Interviewer: An arginine on one of the target's loops meets two binder side chains at once, a tyrosine and an aspartate. The target is the reactive intermediate/imine deaminase from Pseudomonas, and the design is a 93-residue minibinder.

The target sequence is: MAGNQTGAIQLISTANAAAPGGHYAQAVVHQGVLYVSGQLPIRADGVHSADQSFEVQAAIALDNLVAILGAAGRSTRDLLKVTVYVAGIEHWPAFDQIYARYLGEHRPARAVVPVPALHHGYLIEIEAMALATG

The starting binder is: SEDERKRAEIRRRARERFRKVVEGSELAPERLREFEQFFEILDDVYRDVPLEQYADGAAYSAKQMMRQAAELMGRDDPDVSGVDEELMAVVRQ

The predicted pose of the binder on its target:
């Protein structure tokens, strides 16, 4: 009964976050690190929010991230790196305010990158890396 | 105002549904505080949306937190039936 867990890539999947919209996993775990795919503001029930305010979109994208962390037995306190793509740099202050509330005192490495457009006309997408063990 | 009273009642009902899932739970206090913080964030994020959209967002968020809490406790999915109607009923009062 040799474990093939060592060195293997584990997939994380939860119905509590948006289903993948293509050929990718919600997240993968390898060697103690969780890699979370870019989260668009799509609700776990498949409802799109591209017509809603930036603040609502940011919250839904962050909720997807939190749900995926939870499926891996982790929380926002385990985040190492967060990369955020925004369609319009003018959204940076609203993002920063909402983001800080999700993270509390925890301060992972972070980049906020303005982009010309995101899929489906969304204003925000969030990817992350986190501890998978601990 | 009447609108503010309805928003407050929607928040109360959403939190009550969540509290029933976690009542007597084994969840660590800091995990429960995280869920409570998420409710506060959502209250602020949806503050200025039309009341119907507010109720829809609150119902979705409550159902998600109920499911996430049950998952953390290793339990089956919670009964979320009626959450949408309970909150939308306040809109129609």
């Amino acid at each position: 009964m040799a474990g093939n867990q060592t060195g293997a890539i584990q997939l994380i999947s939860t119905a509590n976050a948006a289903a993948p919209g293509g050929h990718y996993a919600q997240a993968v775990v390898h060697q103690g690190v969780l890699y979370v795919s870019g989260q668009l503001p799509i609700r776990a029930d498949g409802v799109h929010s591209a017509d809603q305010s930036f603040e609502v979109q940011a919250a839904i994208a962050l909720d997807n991230l939190v749900a995926i962390l939870g499926a891996a037995g982790r929380s926002t306190r385990d985040l190492l790196k967060v990369t955020v793509y925004v369609a319009g740099i003018e959204h940076w202050p609203a993002f920063d305010q909402i983001y800080a509330r999700y993270l509390g005192e925890h301060r992972p490495a972070r980049a906020v990158v303005p982009v010309p457009a995101l899929h489906h006309g969304y204003l925000i997408e969030i990817e992350a890396m986190a501890l998978a063990t601990g | 105002s009447e609108d503010e009273r309805k928003r407050a009642e929607i928040r109360r009902r959403a939190r009550e549904r969540f509290r029933k899932v976690v009542e007597g739970s084994e969840l660590a206090p800091e995990r429960l505080r995280e869920f409570e913080q998420f409710f506060e964030i959502l209250d602020d994020v949806y503050r200025d949306v039309p009341l119907e959209q507010y109720a829809d967002g609150a119902a979705y968020s409550a159902k998600q937190m109920m499911r996430q809490a049950a998952e953390l406790m290793g339990r089956d999915d919670p009964d979320v039936s009626g959450v949408d109607e309970e909150l939308m009923a306040v809109v129609r009062q």

How do they fit together?

Designer: Every structure and effect on binding here is a computed estimate, presumably sensible but never measured. The binder's second helix lays Phe38, Ile41 and Val45 against the target's helices. Its third helix brings Asp56 and Tyr60 to that loop arginine, Arg43. Each candidate makes replacements in the parent sequence, the best binder so far.

Interviewer: Does Val45Tyr + Gln64Ala sacrifice binding strength?

Designer: Yes, predicted strength falls sharply. In the parent, Val45 rests against target Glu55, Val56 and Ala59, and Gln64 hydrogen-bonds to the backbone of target Asn16. The candidate has no reliable pose. Tyrosine may be too bulky, and alanine cannot make that side-chain bond, but their effects aren't separable.

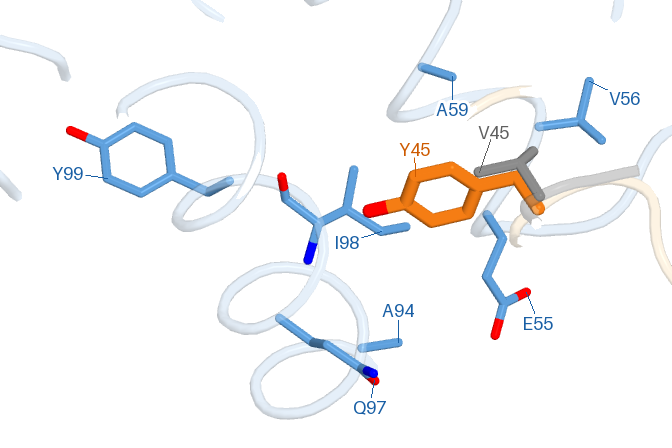
Val45Tyr overlaid on the parent's pose near target Glu55, Val56 and Ala59, with the old side chain gray, the new one orange and target residues blue. Dashes in these pictures mark polar contacts in a single prediction; the text goes by what most predictions agree on, which may be fewer bonds.

Interviewer: Would you label Gln68Asp a gain, a loss or neutral?

Designer: A large predicted loss. Binder Gln68 lies against target Ala67, whereas aspartate only grazes target Asn16. Binder Phe38 and Asp44 also lose their packing against target Val66 and Arg101, respectively. The shorter side chain probably cannot span the gap.

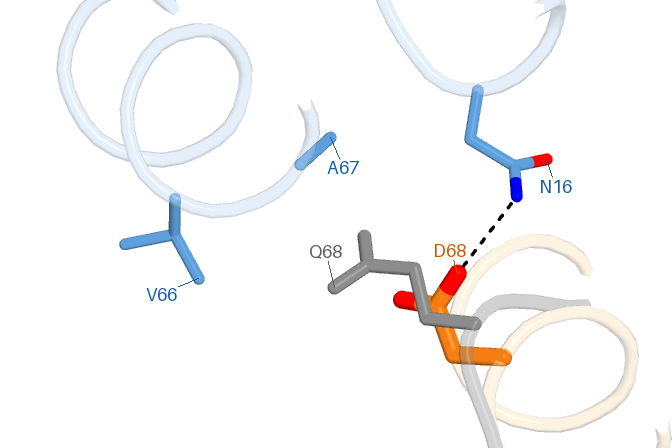
Gln68Asp with target Asn16, Val66 and Ala67.

Interviewer: Does Glu34Phe + Phe38Tyr improve or worsen binding?

Designer: Neither; the prediction looks neutral. Binder position 34 trades a salt bridge with target Arg77 for contact with Val66. Tyr38 leaves target Val66, keeps Tyr102 and hydrogen-bonds to Asp63, while binder Asp44 loses its packing against target Arg101. The gains and losses may cancel.

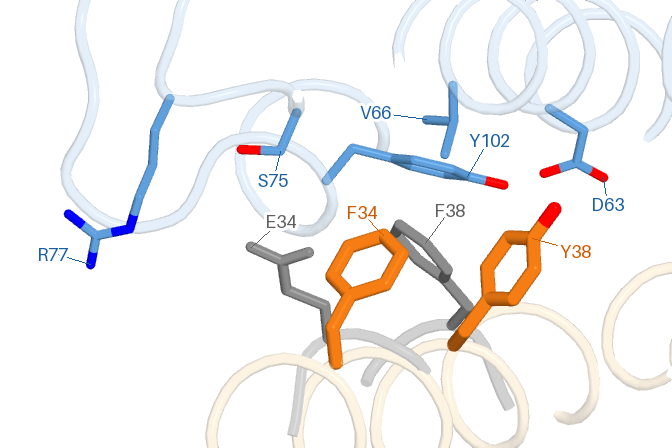
Glu34Phe + Phe38Tyr with target Asp63, Val66, Arg77 and Tyr102.

Interviewer: Does Arg31Tyr cost any strength?

Designer: No, modelled strength is preserved. Binder Arg31 only brushes target Arg74 and Ser75, and tyrosine finds no lasting partner. Other contacts shift, and the salt bridge from binder Glu34 to target Arg77 disappears, which suggests that bridge is dispensable.

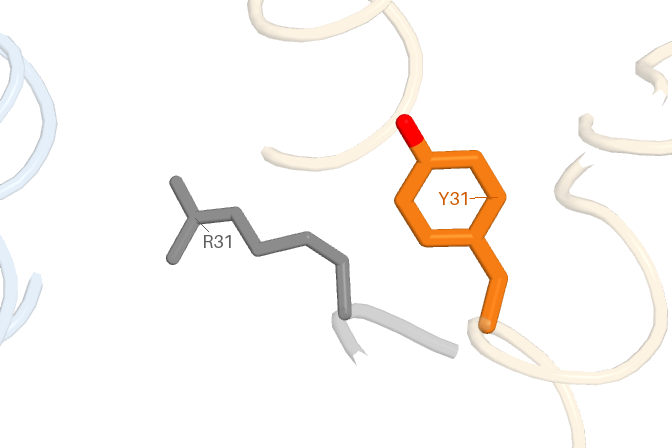
Arg31Tyr with the parent overlaid on the new pose and no target residue near enough to draw.

Interviewer: Is Tyr60Asp a gain, a loss or neutral?

Designer: A large computed loss. Binder Tyr60 lies against target Arg43 and Asp45 and hydrogen-bonds to the backbone of Ala44 between them. With aspartate, no dependable binding arrangement emerges. An acid might seem to suit the arginine, but it probably lacks the ring's reach and surface, and target Asp45 may repel it.

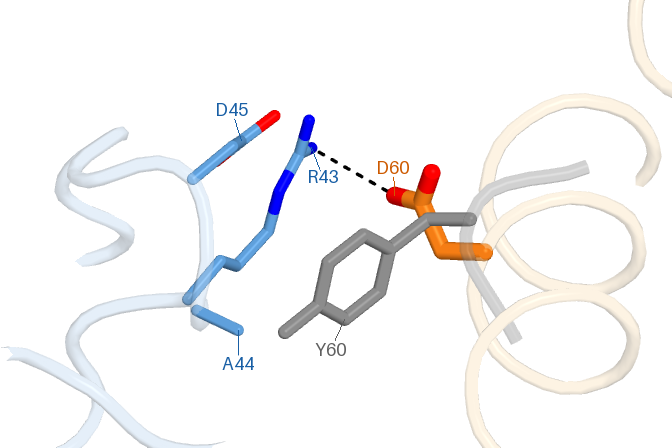
Tyr60Asp with target Arg43, Ala44 and Asp45.

Interviewer: Can you tell me whether Glu34Arg improves or worsens binding?

Designer: It worsens predicted binding. The salt bridge with target Arg77 gives way to two positive charges close together, and some packing along the binder's second helix shifts or disappears. Since other candidates tolerate losing the bridge, repulsion is the likelier cause.

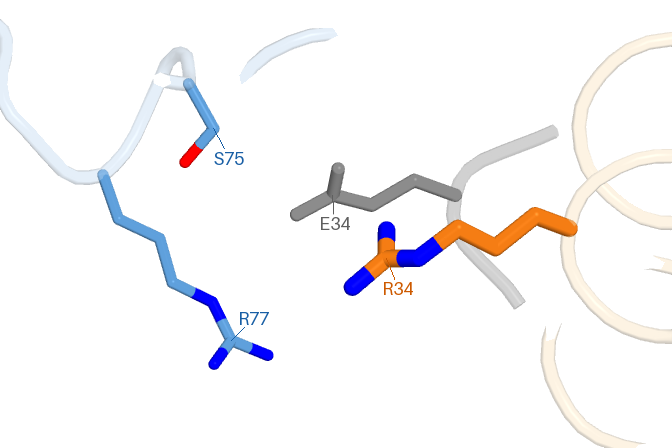
Glu34Arg with target Ser75 and Arg77.

Interviewer: Does Glu34Ile + Tyr60Glu sacrifice strength?

Designer: Yes, a great deal is expected to go. The binder cannot be placed with confidence. Isoleucine cannot pair with target Arg77, and glutamate removes the ring from the target's Arg43 loop. Given Tyr60Asp, I suspect position 60, though this pair doesn't isolate it.

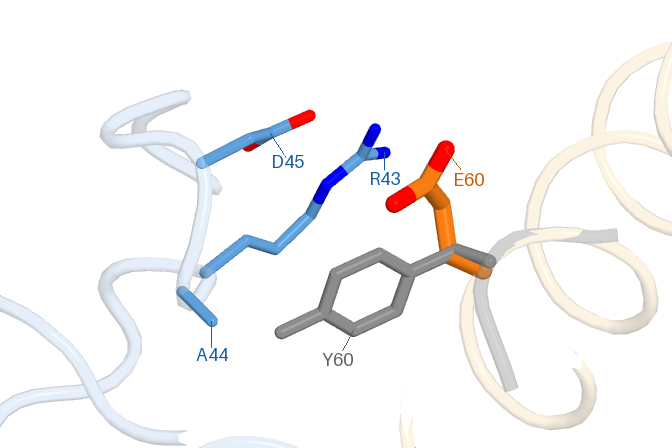
Tyr60Glu with target Arg43, Ala44 and Asp45.

Interviewer: How would you label Arg67Met + Gln68Ser?

Designer: As a large predicted loss. Binder Arg67 and Gln68 rest on target Asn16 and Ala67, respectively, but their replacements merely skim Asn16. Binder Arg31 also ends up near the like-charged target Arg77. Serine may be too short, as aspartate seems to be, although methionine could share the blame.

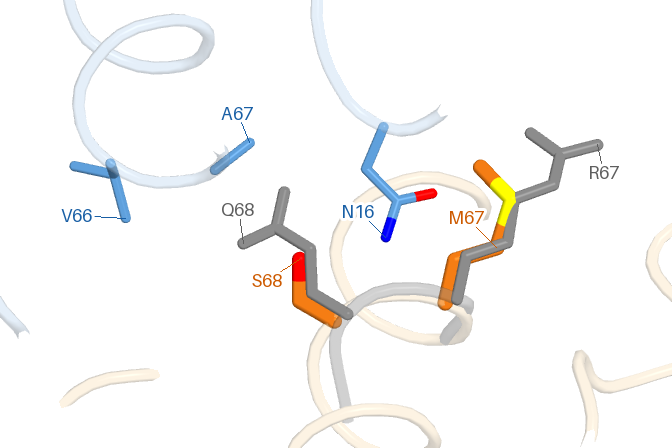
Arg67Met + Gln68Ser with target Asn16, Val66 and Ala67.

Interviewer: Does Arg31Tyr + Glu40Asp help or hurt?

Designer: Neither; computed binding is about the same. Binder Tyr31 again has no steady partner, and the bridge from Glu34 to target Arg77 again goes. Either acid at binder position 40 hardly reaches target Arg101, so shortening it probably gives up little.

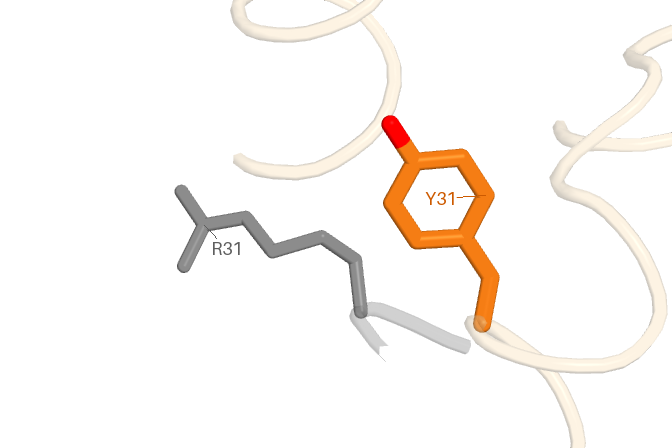
Arg31Tyr with the parent superimposed on this candidate's pose and no target residue within drawing distance.

Interviewer: Does Glu34Arg + Glu71Arg give up strength?

Designer: Yes, predicted strength drops steeply. Binder Arg34 has no stable contact to replace the bridge to target Arg77, and binder Phe38 leaves target Val66. Binder position 71 only brushes target Asn16, Gly70 and Ala71 either way, and loses a faint contact with Thr14. These modest changes don't fully explain so large a drop.

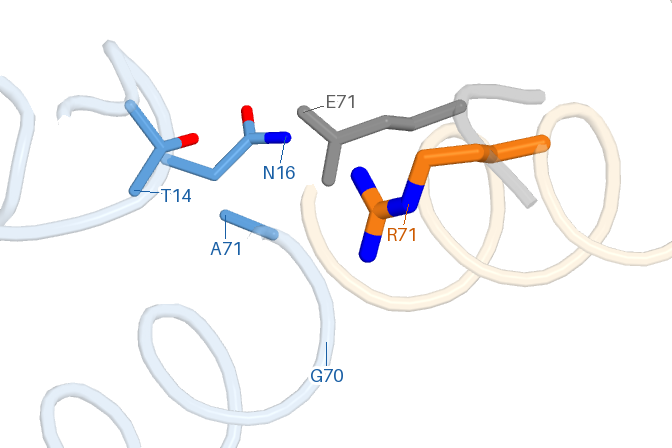
Glu71Arg with target Thr14, Asn16, Gly70 and Ala71.

Interviewer: Gain, loss or neutral for Glu40Leu + Tyr60Met?

Designer: A large modelled loss, with no trustworthy pose. Binder Glu40 scarcely meets target Arg101, so suspicion falls on losing Tyr60. If so, a flexible hydrophobic chain is a poor substitute for a flat, polar ring against the target's Arg43 loop.

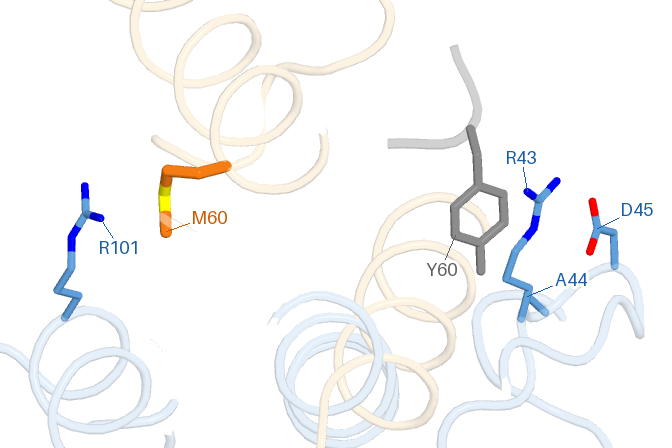
Tyr60Met overlaid on the parent's pose, with target Arg43, Ala44, Asp45 and Arg101.

Interviewer: Does Glu40Tyr improve or worsen binding?

Designer: It worsens it in the prediction. Both side chains only graze target Arg101, and binder Glu30 even gains a salt bridge with target Arg77. The contacts don't explain this result.

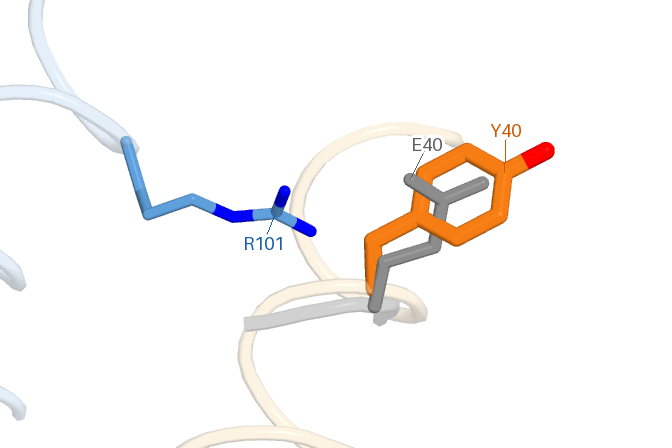
Glu40Tyr with target Arg101.

Interviewer: Does Val45Ile sacrifice strength?

Designer: Yes, predicted strength declines. Isoleucine keeps valine's contacts with target Val56 and Ala59 but loses Glu55. Binder Asp44 stops packing against target Arg101, although binder Glu30 gains a bridge to target Arg77. The spot may be snug enough that one extra carbon nudges the helix.

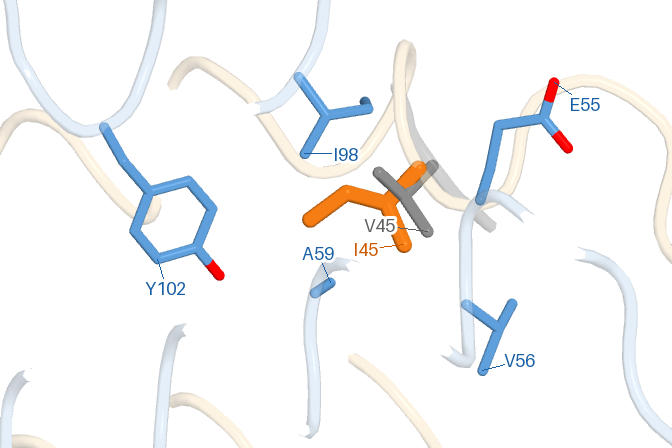
Val45Ile with target Glu55, Val56, Ala59, Ile98 and Tyr102.

Interviewer: Would you call Phe38Arg a gain, a loss or neutral?

Designer: A predicted gain, and this candidate becomes the parent sequence. Phenylalanine sits against target Val66 and Tyr102. Arginine keeps Tyr102 and adds a salt bridge with target Asp63. Its long stem can supply packing while its tip pairs with the acid, which apparently outweighs losing Val66 and the packing of binder Asp44 against target Arg101.

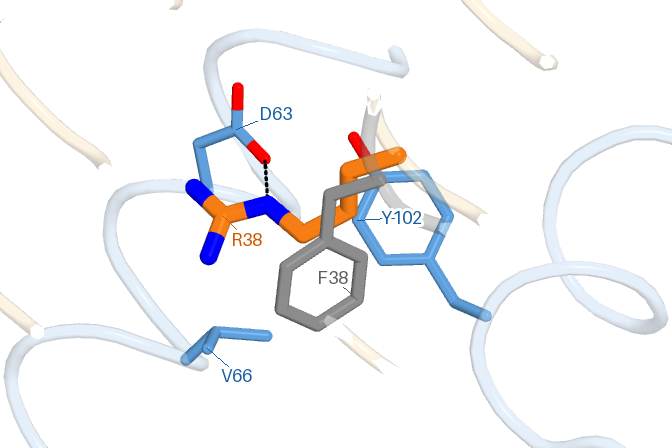
Phe38Arg with target Asp63, Val66 and Tyr102.

Interviewer: On that parent, does Gln64Leu improve or worsen binding?

Designer: Neither; it is modelled as neutral and isn't kept. Glutamine's hydrogen bond to the backbone of target Asn16 gives way to leucine's packing against target Asn16 and Asp63. Binder Glu30 also settles against target Arg77. The added packing may offset the missing bond.

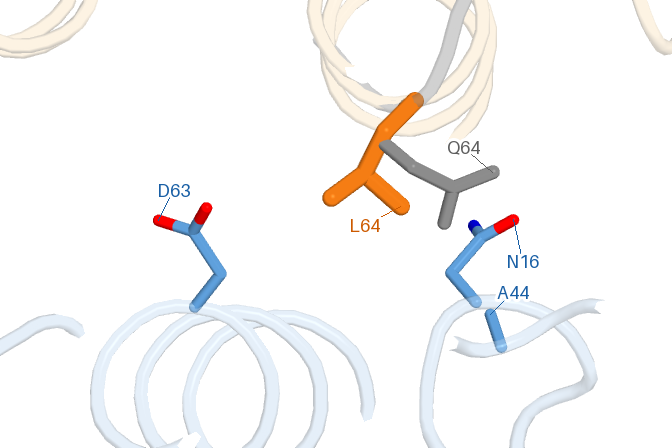
Gln64Leu with target Asn16, Ala44 and Asp63.

Interviewer: Does Tyr46Arg + Gln68Glu sacrifice strength?

Designer: No, predicted strength improves, and both replacements enter the parent sequence. Binder Arg46 only brushes target Val56, where tyrosine packs. Glu68 keeps the contacts with target Asn16 and Ala67 that glutamine makes in the Phe38Arg parent, and binder Arg38 gains packing against target Val66. Glutamate retains glutamine's length, suggesting that aspartate's trouble is reach more than charge. Neither replacement can take the credit alone.

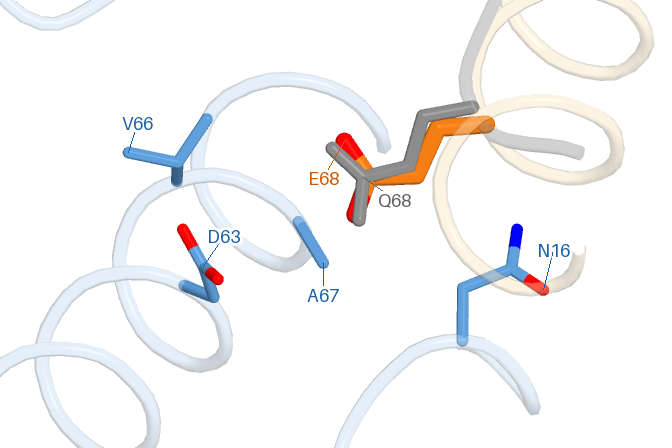
Gln68Glu with target Asn16, Asp63, Val66 and Ala67.

Interviewer: Which label fits Asp56Gln?

Designer: Neutral, by the prediction, so the parent stays. Binder Asp56 forms a salt bridge with target Arg43, while glutamine makes no persistent contact. That bridge apparently adds little, perhaps because water competes for both charges.

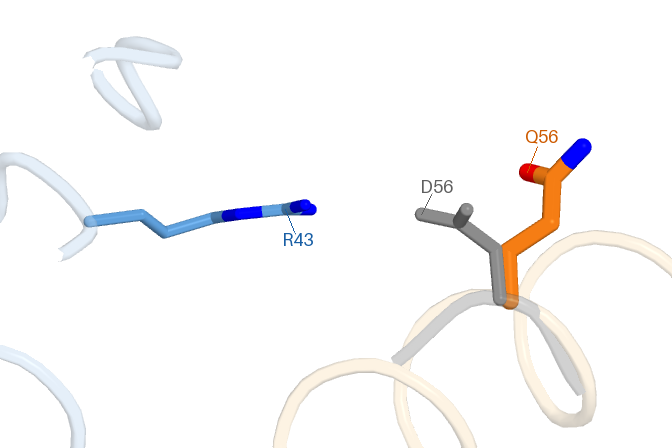
Asp56Gln with target Arg43.

Interviewer: Does Tyr60Asp + Glu68Lys help or hurt binding?

Designer: It hurts computed binding badly, leaving no convincing pose. The ring against the target's Arg43 loop is gone, and the charge beside target Asn16 and Ala67 is reversed. Tyr60Asp alone is very damaging in the starting binder, so this says little about lysine.

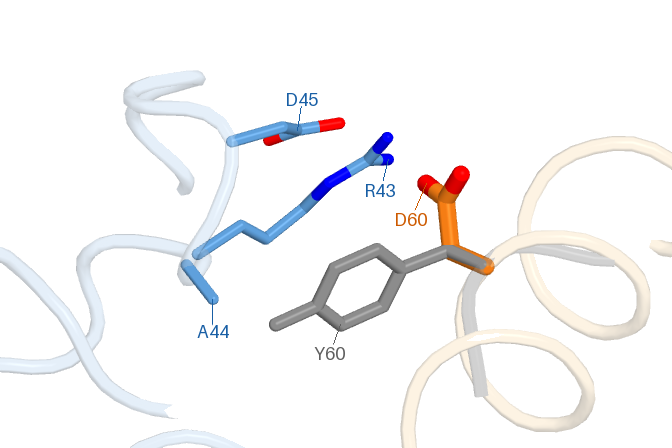
Tyr60Asp overlaid on the parent's pose, with target Arg43, Ala44 and Asp45.

Interviewer: Does Gln53Arg + Tyr60His cost strength?

Designer: No, expected strength is preserved, and the parent stays. Binder Gln53 only skims target Gln52, whereas arginine packs there and forms a salt bridge with target Asp51. Binder His60 lies against target Arg43 and Ala44, without tyrosine's backbone hydrogen bond or Asp45 contact. Another aromatic ring may be enough, though the new bridge could be masking a cost.

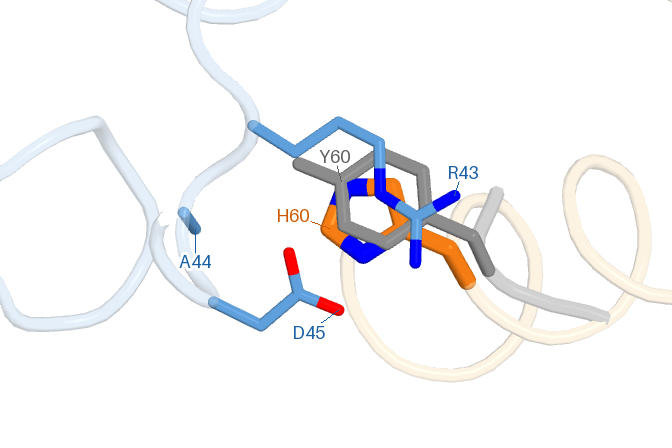
Tyr60His with target Arg43, Ala44 and Asp45.

Interviewer: Which design comes out best overall?

Designer: The one carrying Phe38Arg + Tyr46Arg + Gln68Glu. Its predicted binding is far better than the starting binder's, and its interface is modelled with confidence.

Its sequence is: SEDERKRAEIRRRARERFRKVVEGSELAPERLREFEQRFEILDDVRRDVPLEQYADGAAYSAKQMMREAAELMGRDDPDVSGVDEELMAVVRQ

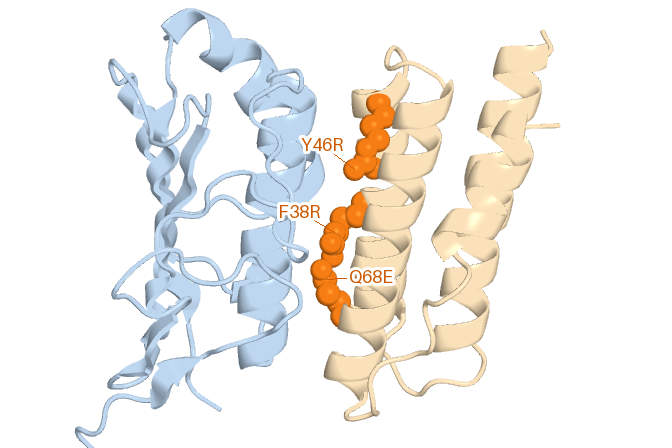
The whole final complex, with the target pale blue, the binder pale orange and the Phe38Arg, Tyr46Arg and Gln68Glu side chains as orange spheres.

Interviewer: So what does this target want from a binder?

Designer: On the binder's second helix, the predictions favor arginine at 38, pairing with target Asp63 while lying against Val66 and Tyr102. They favor compact valine at 45, against target Glu55 and Val56. Between them, binder Ile41 covers target Arg101 and Tyr102, and binder Asp44 pairs with Arg101, though neither position is varied.

On the third helix, they favor an aromatic ring at 60 against the target's Arg43 loop: tyrosine, or possibly histidine alongside binder Arg53. Position 68 seems to need the reach of glutamine or glutamate to meet target Asn16 and Ala67, with glutamate favored in combination with binder Arg46. The salt bridges from binder Glu34 and Asp56 look expendable, and leucine can stand in for Gln64.

The predictions argue against acids or methionine at binder position 60, short side chains at 68, larger ones than valine at 45, tyrosine at 40, and arginine at 34, beside the target's Arg77.